# Nanobody edits against a bacterial DNA polymerase beta domain protein

The target is a region of a bacterial DNA polymerase beta domain protein: MLHEKLLGSVKILSVDYDALINKLKEISFFIKEKNSKVIKIMLFGSFARGDYTPESDVDIMIIVKNSEKPFLFRADEFLDYFKEVPFDVNIIVYTKDEIEKMEKDNNIFIKEVLSYAVELG

The starting nanobody is: EVQLVESGGGLVQPGRSLTLSCAASGFTSIELDMGWYRQAPGKQRELVAAIEDDVTYYADSVKGRFTISRDNAKNSIYLQMNSLRPEDTALYYCAATNTYLFPLDLYWGQGTQVTVSS

In silico complex, binder last:
Amino acid sequence: MLHEKLLGSVKILSVDYDALINKLKEISFFIKEKNSKVIKIMLFGSFARGDYTPESDVDIMIIVKNSEKPFLFRADEFLDYFKEVPFDVNIIVYTKDEIEKMEKDNNIFIKEVLSYAVELG
Amino acid sequence: EVQLVESGGGLVQPGRSLTLSCAASGFTSIELDMGWYRQAPGKQRELVAAIEDDVTYYADSVKGRFTISRDNAKNSIYLQMNSLRPEDTALYYCAATNTYLFPLDLYWGQGTQVTVSS
């Protein structure tokens, strides 16, 4: 997923994108198996757009049927699934109803994300 | 630009209460999902309480002792901290995000110190 090469005293990092995507799909299928409320898991941000660097974050959107938690607390239960990923992982969790409302309102953020996001599971 | 200003911290004896306040500007409070974080020396910052509309949620370490609330007229949130313990000593931060526009961008206040000591 992330390769390191030393050239003298200089550290060179490179991204194995296919390995990252395969790992993220594996994690996503495991999350859905363990969590029946999860409808869809998507990759967005630079790794989905293709303008990533070795320092880029992995941006994950999870869509659930419903949630009893405020937005800020929703990601916590999913963080440990990504612990083997060698990038910083950002997780946002929306309910199906929230996504539908954002689409109805022509929300700029969700329109842009959905235009390029990569479905992982 | 979003600005968050915390107040209400101080030095208190164990078992006493404090109320923290956070005034938000730049967005209305109804557009922001807001919460309280704390960071004790040498520890990671942790989310303590959050409020979205009328839904509240708390970290296990503070359930039953802390209450988060919102006053939309004052564009503010509050943290009522009862039965304070020495382990509640930390720098307390107000945080906010616009779930609809910039959900990955957290806005932070400067923090207010709470010290629980005899």

The site has two neighbouring parts. The target's Lys69 to Arg74, running from a loop into a helix, presents Pro70, Phe71, Leu72 and Phe73, mainly to the binder's CDR1, CDR2 and framework. CDR3 reaches past Phe71 to the target's strand residues Asn90, Ile92 and Tyr94 and the helix carrying Glu98, Lys101 and Met102.

Numbering is sequential along each chain and follows no antibody scheme. All structures and binding outcomes here come from computation, with no experimental measurement behind them. Each step is compared with the working design, the best variant so far.

## Step 1: Asp33Val

Asp33Val, in CDR1, is predicted to bind far worse and is dropped. The aspartate rests against target Phe71, while the variant cannot be placed reliably on the target. Valine would seem a reasonable partner for an aromatic ring, so the contacts do not explain its failure in this background.

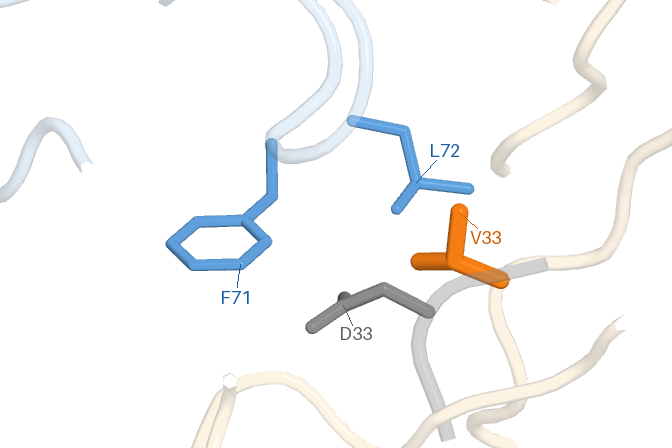
Asp33Val beside target Phe71 and Leu72, with the old side chain gray, the new one orange and target residues blue. In every panel, a dashed line is a polar contact in that particular model; the text counts only contacts that most of the models share.

## Step 2: Tyr100Leu

Predicted binding is worse with Tyr100Leu, so CDR3 keeps its tyrosine. That residue lies against target Met102 and makes a backbone hydrogen bond to Asn107. Leucine could in principle make the same bond, which suggests the broad ring matters, but the variant gives no trustworthy pose to check.

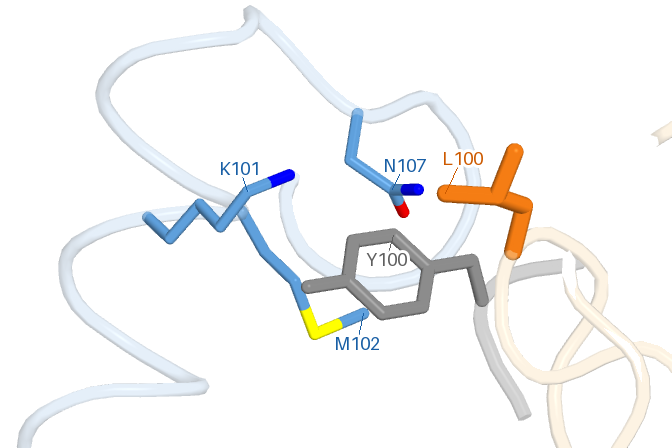
Tyr100Leu laid onto the earlier design's pose, near target Lys101, Met102 and Asn107.

## Step 3: Leu101Phe

Leu101Phe leaves predicted binding about the same and is not kept. Either side chain at this CDR3 position only grazes target Asn107 and Phe109. The binder's neighbouring Tyr100 gains a hydrogen bond to target Asp105 and packing against Asn107, without evident benefit.

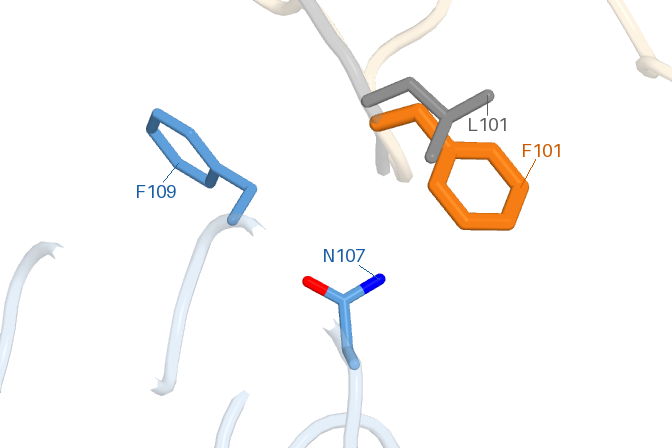
Leu101Phe next to target Asn107 and Phe109.

## Step 4: Ala50Tyr

With Ala50Tyr in CDR2, the nanobody is predicted to bind far worse. Alanine's methyl group nestles among target Pro70, Leu72 and Phe73, and the tyrosine variant finds no dependable pose. There is probably too little room for a ring, and alanine stays.

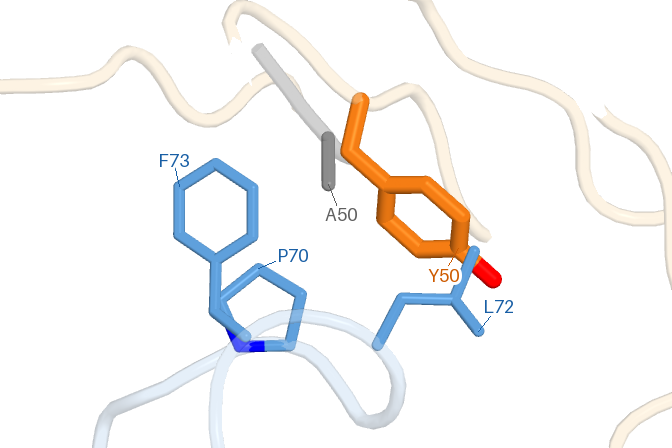
Ala50Tyr among target Pro70, Leu72 and Phe73.

## Step 5: Glu52Gln

Glu52Gln, also in CDR2, is predicted to bind far better and becomes the working design. Glutamate touches target Pro70, hydrogen-bonds to the Phe71 backbone and forms a salt bridge with Arg74, but it also sits close to the negatively charged Glu98.

Glutamine keeps the Pro70 contact and the backbone bond, holds Arg74 through a hydrogen bond and adds packing against Phe71. The binder's Tyr100 also settles against target Tyr94 and Glu98. Relief from charge repulsion likely outweighs the lost salt bridge, since the amide offers nearly the same shape and reach without the charge.

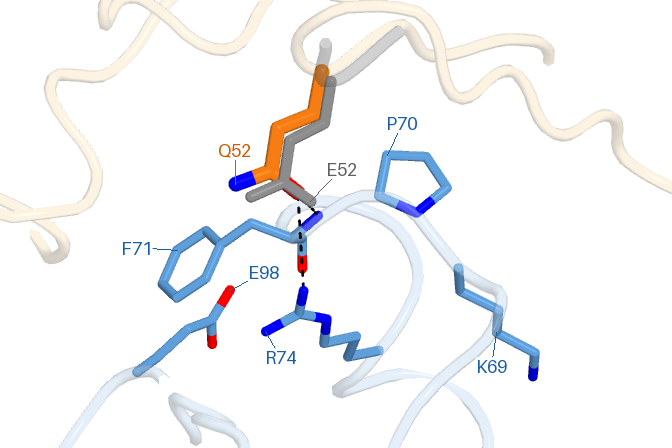
Glu52Gln with target Pro70, Phe71, Arg74 and Glu98.

## Step 6: Thr99Ile

The CDR3 edit Thr99Ile is predicted to bind better and is carried forward alongside Gln52. In the working design, threonine contacts target Phe71 and makes a backbone hydrogen bond to Tyr94. Isoleucine retains both and also presses against Tyr94 and Glu98. It is branched like threonine but larger and nonpolar, so it plausibly fills this aromatic-lined space more fully.

Nearby, binder Gln52 gains a hydrogen bond to target Glu98. Binder Tyr100 trades target Tyr94 and Glu98 for Lys101, and binder Pro103 loses touch with target Phe71.

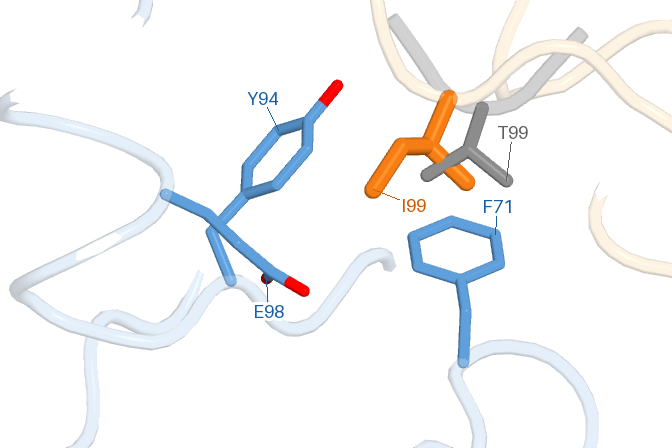
Thr99Ile amid target Phe71, Tyr94 and Glu98.

## Step 7: Tyr57His

Tyr57His makes little difference to predicted binding, and CDR2 keeps its tyrosine. Both rings lie against target Lys69, Pro70 and Phe73, so the smaller one appears to cover this surface adequately.

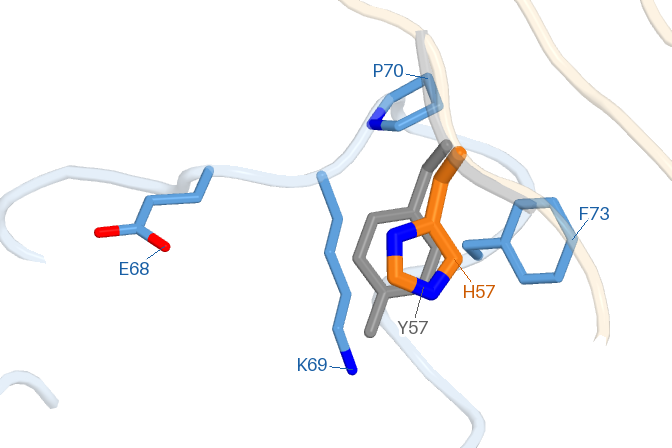
Tyr57His beside target Glu68, Lys69, Pro70 and Phe73.

## Step 8: Tyr57Trp

The Tyr57Trp variant is predicted to bind worse and is set aside. Tryptophan still meets target Pro70 and Phe73 but gives up Lys69. That loss need not be the cause, as the bulky indole may simply fit awkwardly against the target loop.

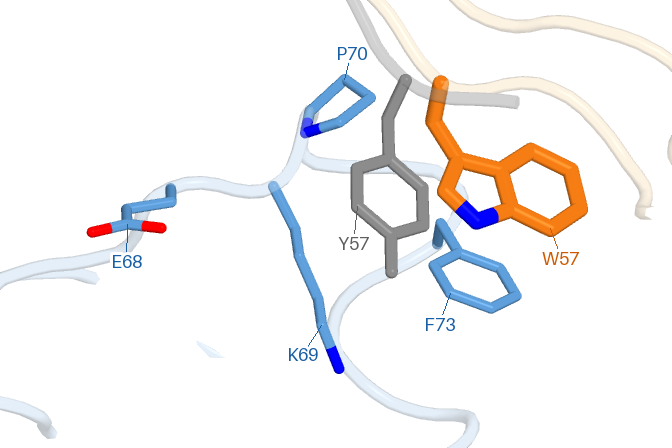
Tyr57Trp with target Glu68, Lys69, Pro70 and Phe73.

## Step 9: Met34Ile + Tyr57Val + Ala59Trp

Together, Met34Ile + Tyr57Val + Ala59Trp make predicted binding far worse, and none is kept. Position 34 in CDR1 only brushes target Leu72 either way, and Val57 retains the tyrosine's partners. In CDR2, Ala59 scarcely reaches target Phe73, whereas tryptophan leans on Asp76.

Some packing is gained elsewhere, but binder Gln52 loses its hydrogen bonds to target Arg74 and Glu98, and binder Ile99 its packing against Tyr94. The tryptophan may be shifting the interface, although no edit can be blamed individually.

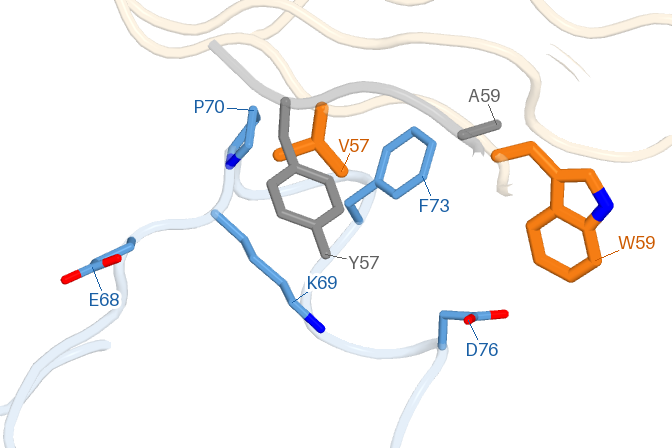
Tyr57Val + Ala59Trp near target Lys69, Pro70, Phe73 and Asp76.

## Step 10: Asp33Asn + Gln52Phe + Tyr58Leu

Asp33Asn + Gln52Phe + Tyr58Leu is predicted to bind far worse, leaving the working design as it is. Asn33 stays against target Phe71 and adds a hydrogen bond to its backbone, while position 58 remains at the fringe of target Phe73.

The Phe52 ring cannot make glutamine's hydrogen bonds to the target's Phe71 backbone, Arg74 and Glu98, and it hardly meets Pro70. Binder Pro103 also leaves target Ile92. Losing the polar network is the likeliest cause, though the edits are not separated.

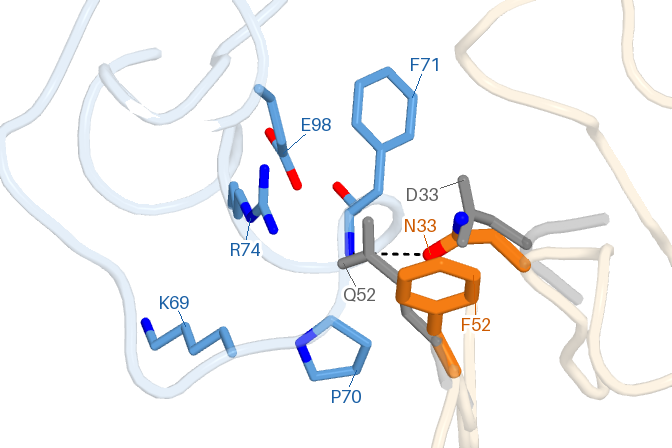
Gln52Phe + Asp33Asn with target Pro70, Phe71, Arg74 and Glu98.

## Step 11: Tyr57Asp

Predicted binding holds roughly steady with Tyr57Asp, which is not adopted. Aspartate touches target Pro70 and Phe73 but loses Lys69, forming no salt bridge with it. The Lys69 contact therefore looks dispensable, which points to bulk as tryptophan's problem.

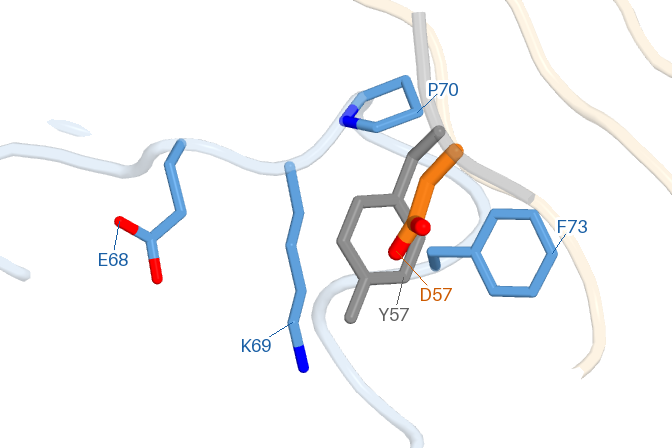
Tyr57Asp near target Glu68, Lys69, Pro70 and Phe73.

## Step 12: Tyr58Val

Tyr58Val is predicted to bind about as well as the working design, so tyrosine remains. Both side chains at this CDR2 position merely skim target Phe73. This tolerance suggests that Tyr58Leu had little part in the outcome of step 10.

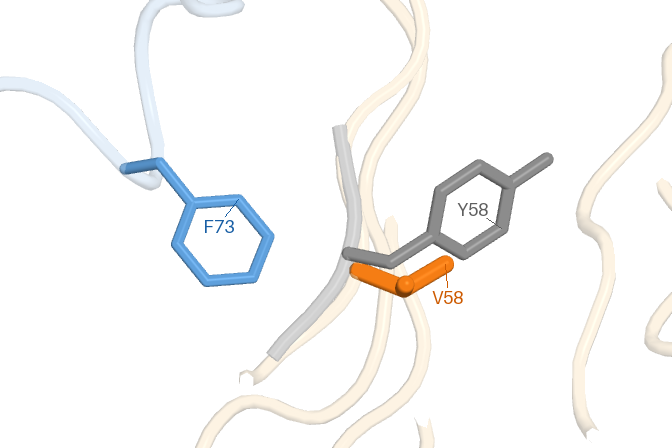
Tyr58Val beside target Phe73.

## Step 13: Asp33Trp

For Asp33Trp, the prediction is far worse binding, and the edit is discarded. Aspartate fits against target Phe71, but the tryptophan variant yields no convincing complex. The large indole probably crowds this part of the target helix.

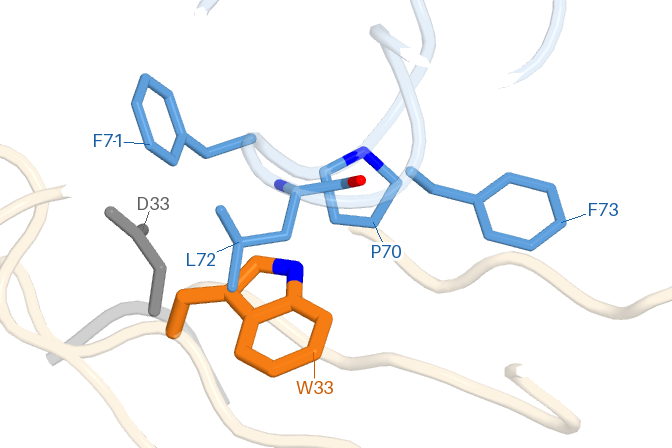
Asp33Trp with target Pro70, Phe71, Leu72 and Phe73.

## Step 14: Asp33Val + Thr97Val + Phe102Asn

Asp33Val + Thr97Val + Phe102Asn is predicted to bind better, and all three edits enter the working design. Val33 contacts both Phe71 and Leu72 of the target, where aspartate met only Phe71. In CDR3, position 97 switches from target Phe71 to Leu72, while position 102 has no lasting target contact before or after. Binder Val55 and Pro103 gain packing against target Pro70 and Phe71, respectively.

Asp33Val alone was predicted to bind far worse in step 1, so its effect depends on context. The two valines may form a continuous nonpolar surface around target Leu72. However, Asn102 and the earlier Gln52 and Ile99 could also contribute, and no single edit can take the credit.

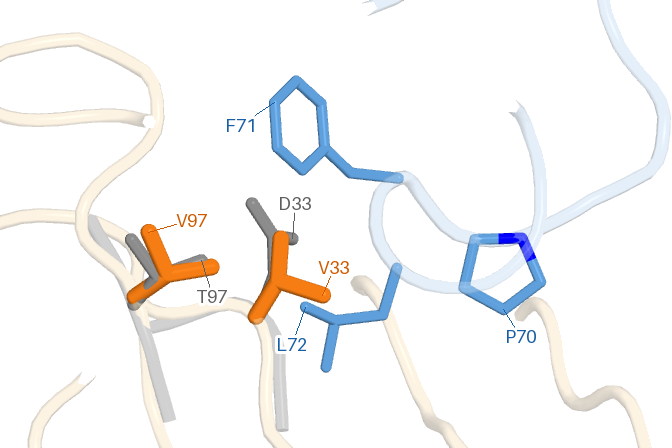
Asp33Val + Thr97Val beside target Pro70, Phe71 and Leu72.

## Step 15: Tyr57Phe

Tyr57Phe brings no real change in predicted binding and is not retained. Phenylalanine covers target Lys69, Pro70 and Phe73 as tyrosine does, implying that the hydroxyl adds little.

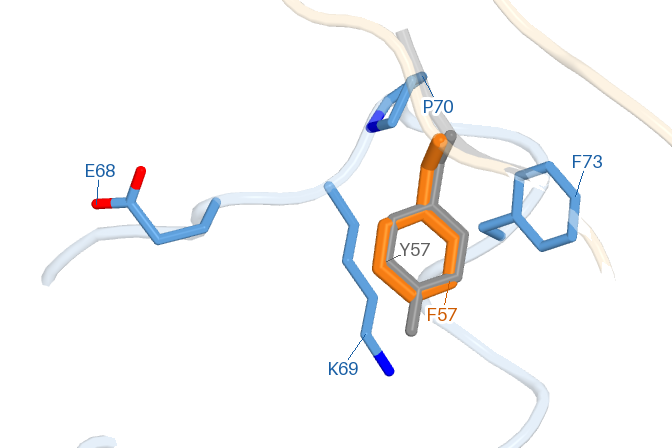
Tyr57Phe alongside target Glu68, Lys69, Pro70 and Phe73.

## Step 16: Tyr57Asn

With Tyr57Asn, predicted binding is about level, and tyrosine stays. Like aspartate, asparagine keeps target Pro70 and Phe73 and lets go of Lys69. Acid and amide both fare about as well as tyrosine, so charge seems to matter much less here than at binder position 52.

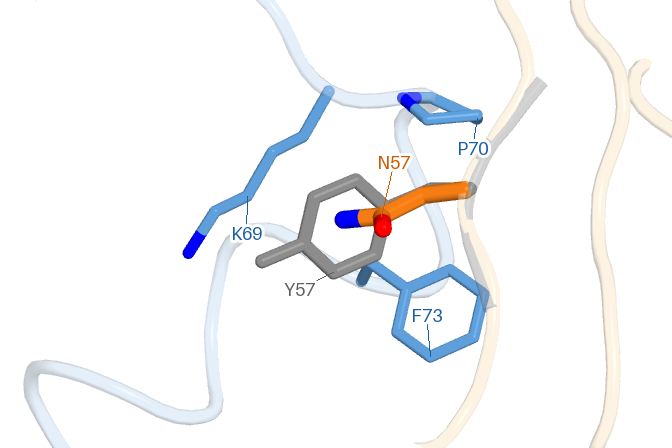
Tyr57Asn next to target Lys69, Pro70 and Phe73.

## Step 17: Val33Phe + Gly35Asn + Tyr100Phe

The combination Val33Phe + Gly35Asn + Tyr100Phe is predicted to bind far worse and is dropped. Phe33 loses valine's hold on target Phe71 and Leu72. Asn35, also in CDR1, now presses on Leu72, which glycine hardly reached. Phe100 keeps target Glu98, Met102 and the backbone bond to Asn107, but loses Lys101.

Other contacts go too: binder Ala50 with target Leu72, the Gln52 hydrogen bond to target Arg74, and Ile99 packing against target Tyr94. Added bulk in CDR1 may be prising the surfaces apart, though the individual effects are unresolved.

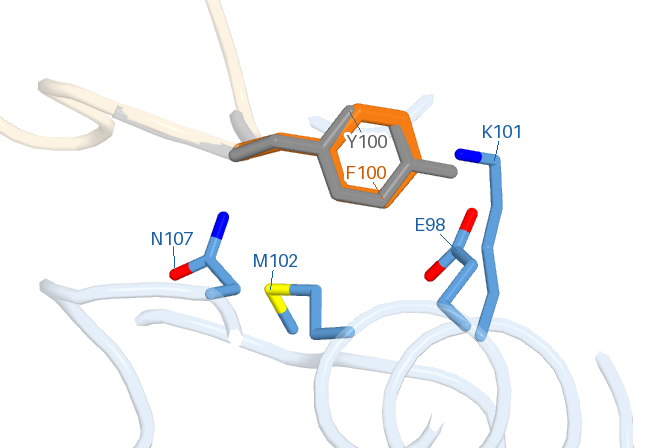
Tyr100Phe with target Glu98, Lys101, Met102 and Asn107.

## Step 18: Ala50Phe + Gln52Asp + Ile99Ala

Predicted binding is far worse for Ala50Phe + Gln52Asp + Ile99Ala, so the working design stands. No reliable pose emerges, and each edit is a plausible contributor. Phe50 puts a ring where alanine fits among target Pro70, Leu72 and Phe73. Asp52 returns a negative charge near target Glu98, and Ala99 removes most of the side chain that lay against target Phe71 and Tyr94.

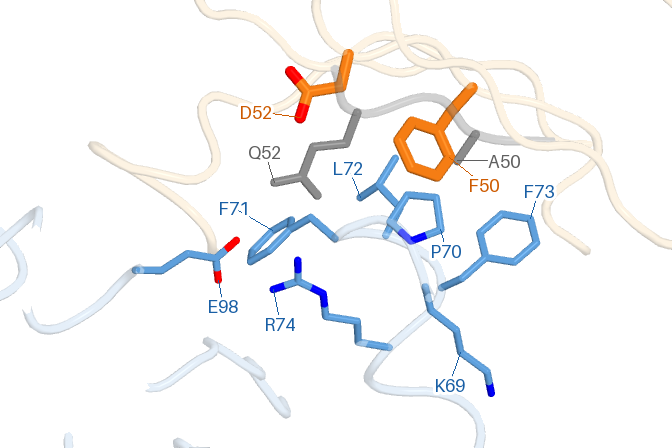
Ala50Phe + Gln52Asp near target Pro70, Phe71, Leu72, Phe73, Arg74 and Glu98.

## The final design

The best design carries Asp33Val + Glu52Gln + Thr97Val + Thr99Ile + Phe102Asn. It is predicted to bind far better than the start, and its interface is modelled with confidence.

Its sequence is: EVQLVESGGGLVQPGRSLTLSCAASGFTSIELVMGWYRQAPGKQRELVAAIQDDVTYYADSVKGRFTISRDNAKNSIYLQMNSLRPEDTALYYCAAVNIYLNPLDLYWGQGTQVTVSS

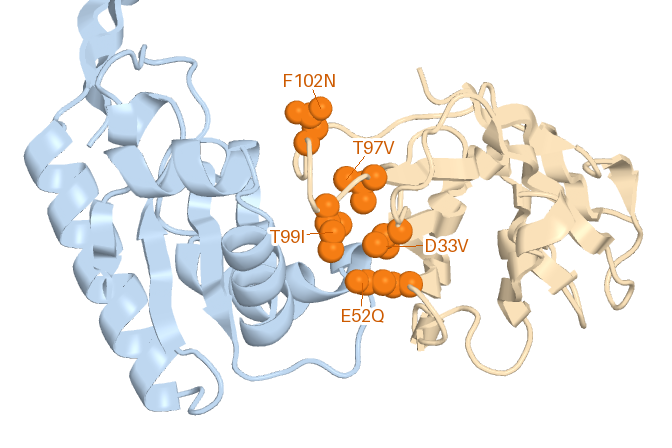
The whole final complex, with the target pale blue, the binder pale orange and side chains that differ from the start as orange spheres.

## What this target wants from a binder

The predictions favor a compact nonpolar surface over the target's Pro70 to Phe73, supplied by binder Val33, Leu47, Ala50, Val55, Val97 and Leu106. Val33 is supported only in combination with the other retained edits. Beside this patch, they favor a neutral hydrogen-bonding residue at binder position 52, where glutamine links the target's Phe71 backbone, Arg74 and Glu98.

In CDR3, they favor the branched, nonpolar Ile99 against target Phe71 and Tyr94, and tyrosine over leucine at position 100, against the helix bearing target Met102. Binder Pro103 and Leu104 cover the area around target Ile92, though neither is varied here. Binder positions 57, 58 and 101 tolerate some substitution without predicted gain.

The models argue against large rings at binder positions 33 and 50, tryptophan at 57, and an acid or, less certainly, an aromatic residue at 52.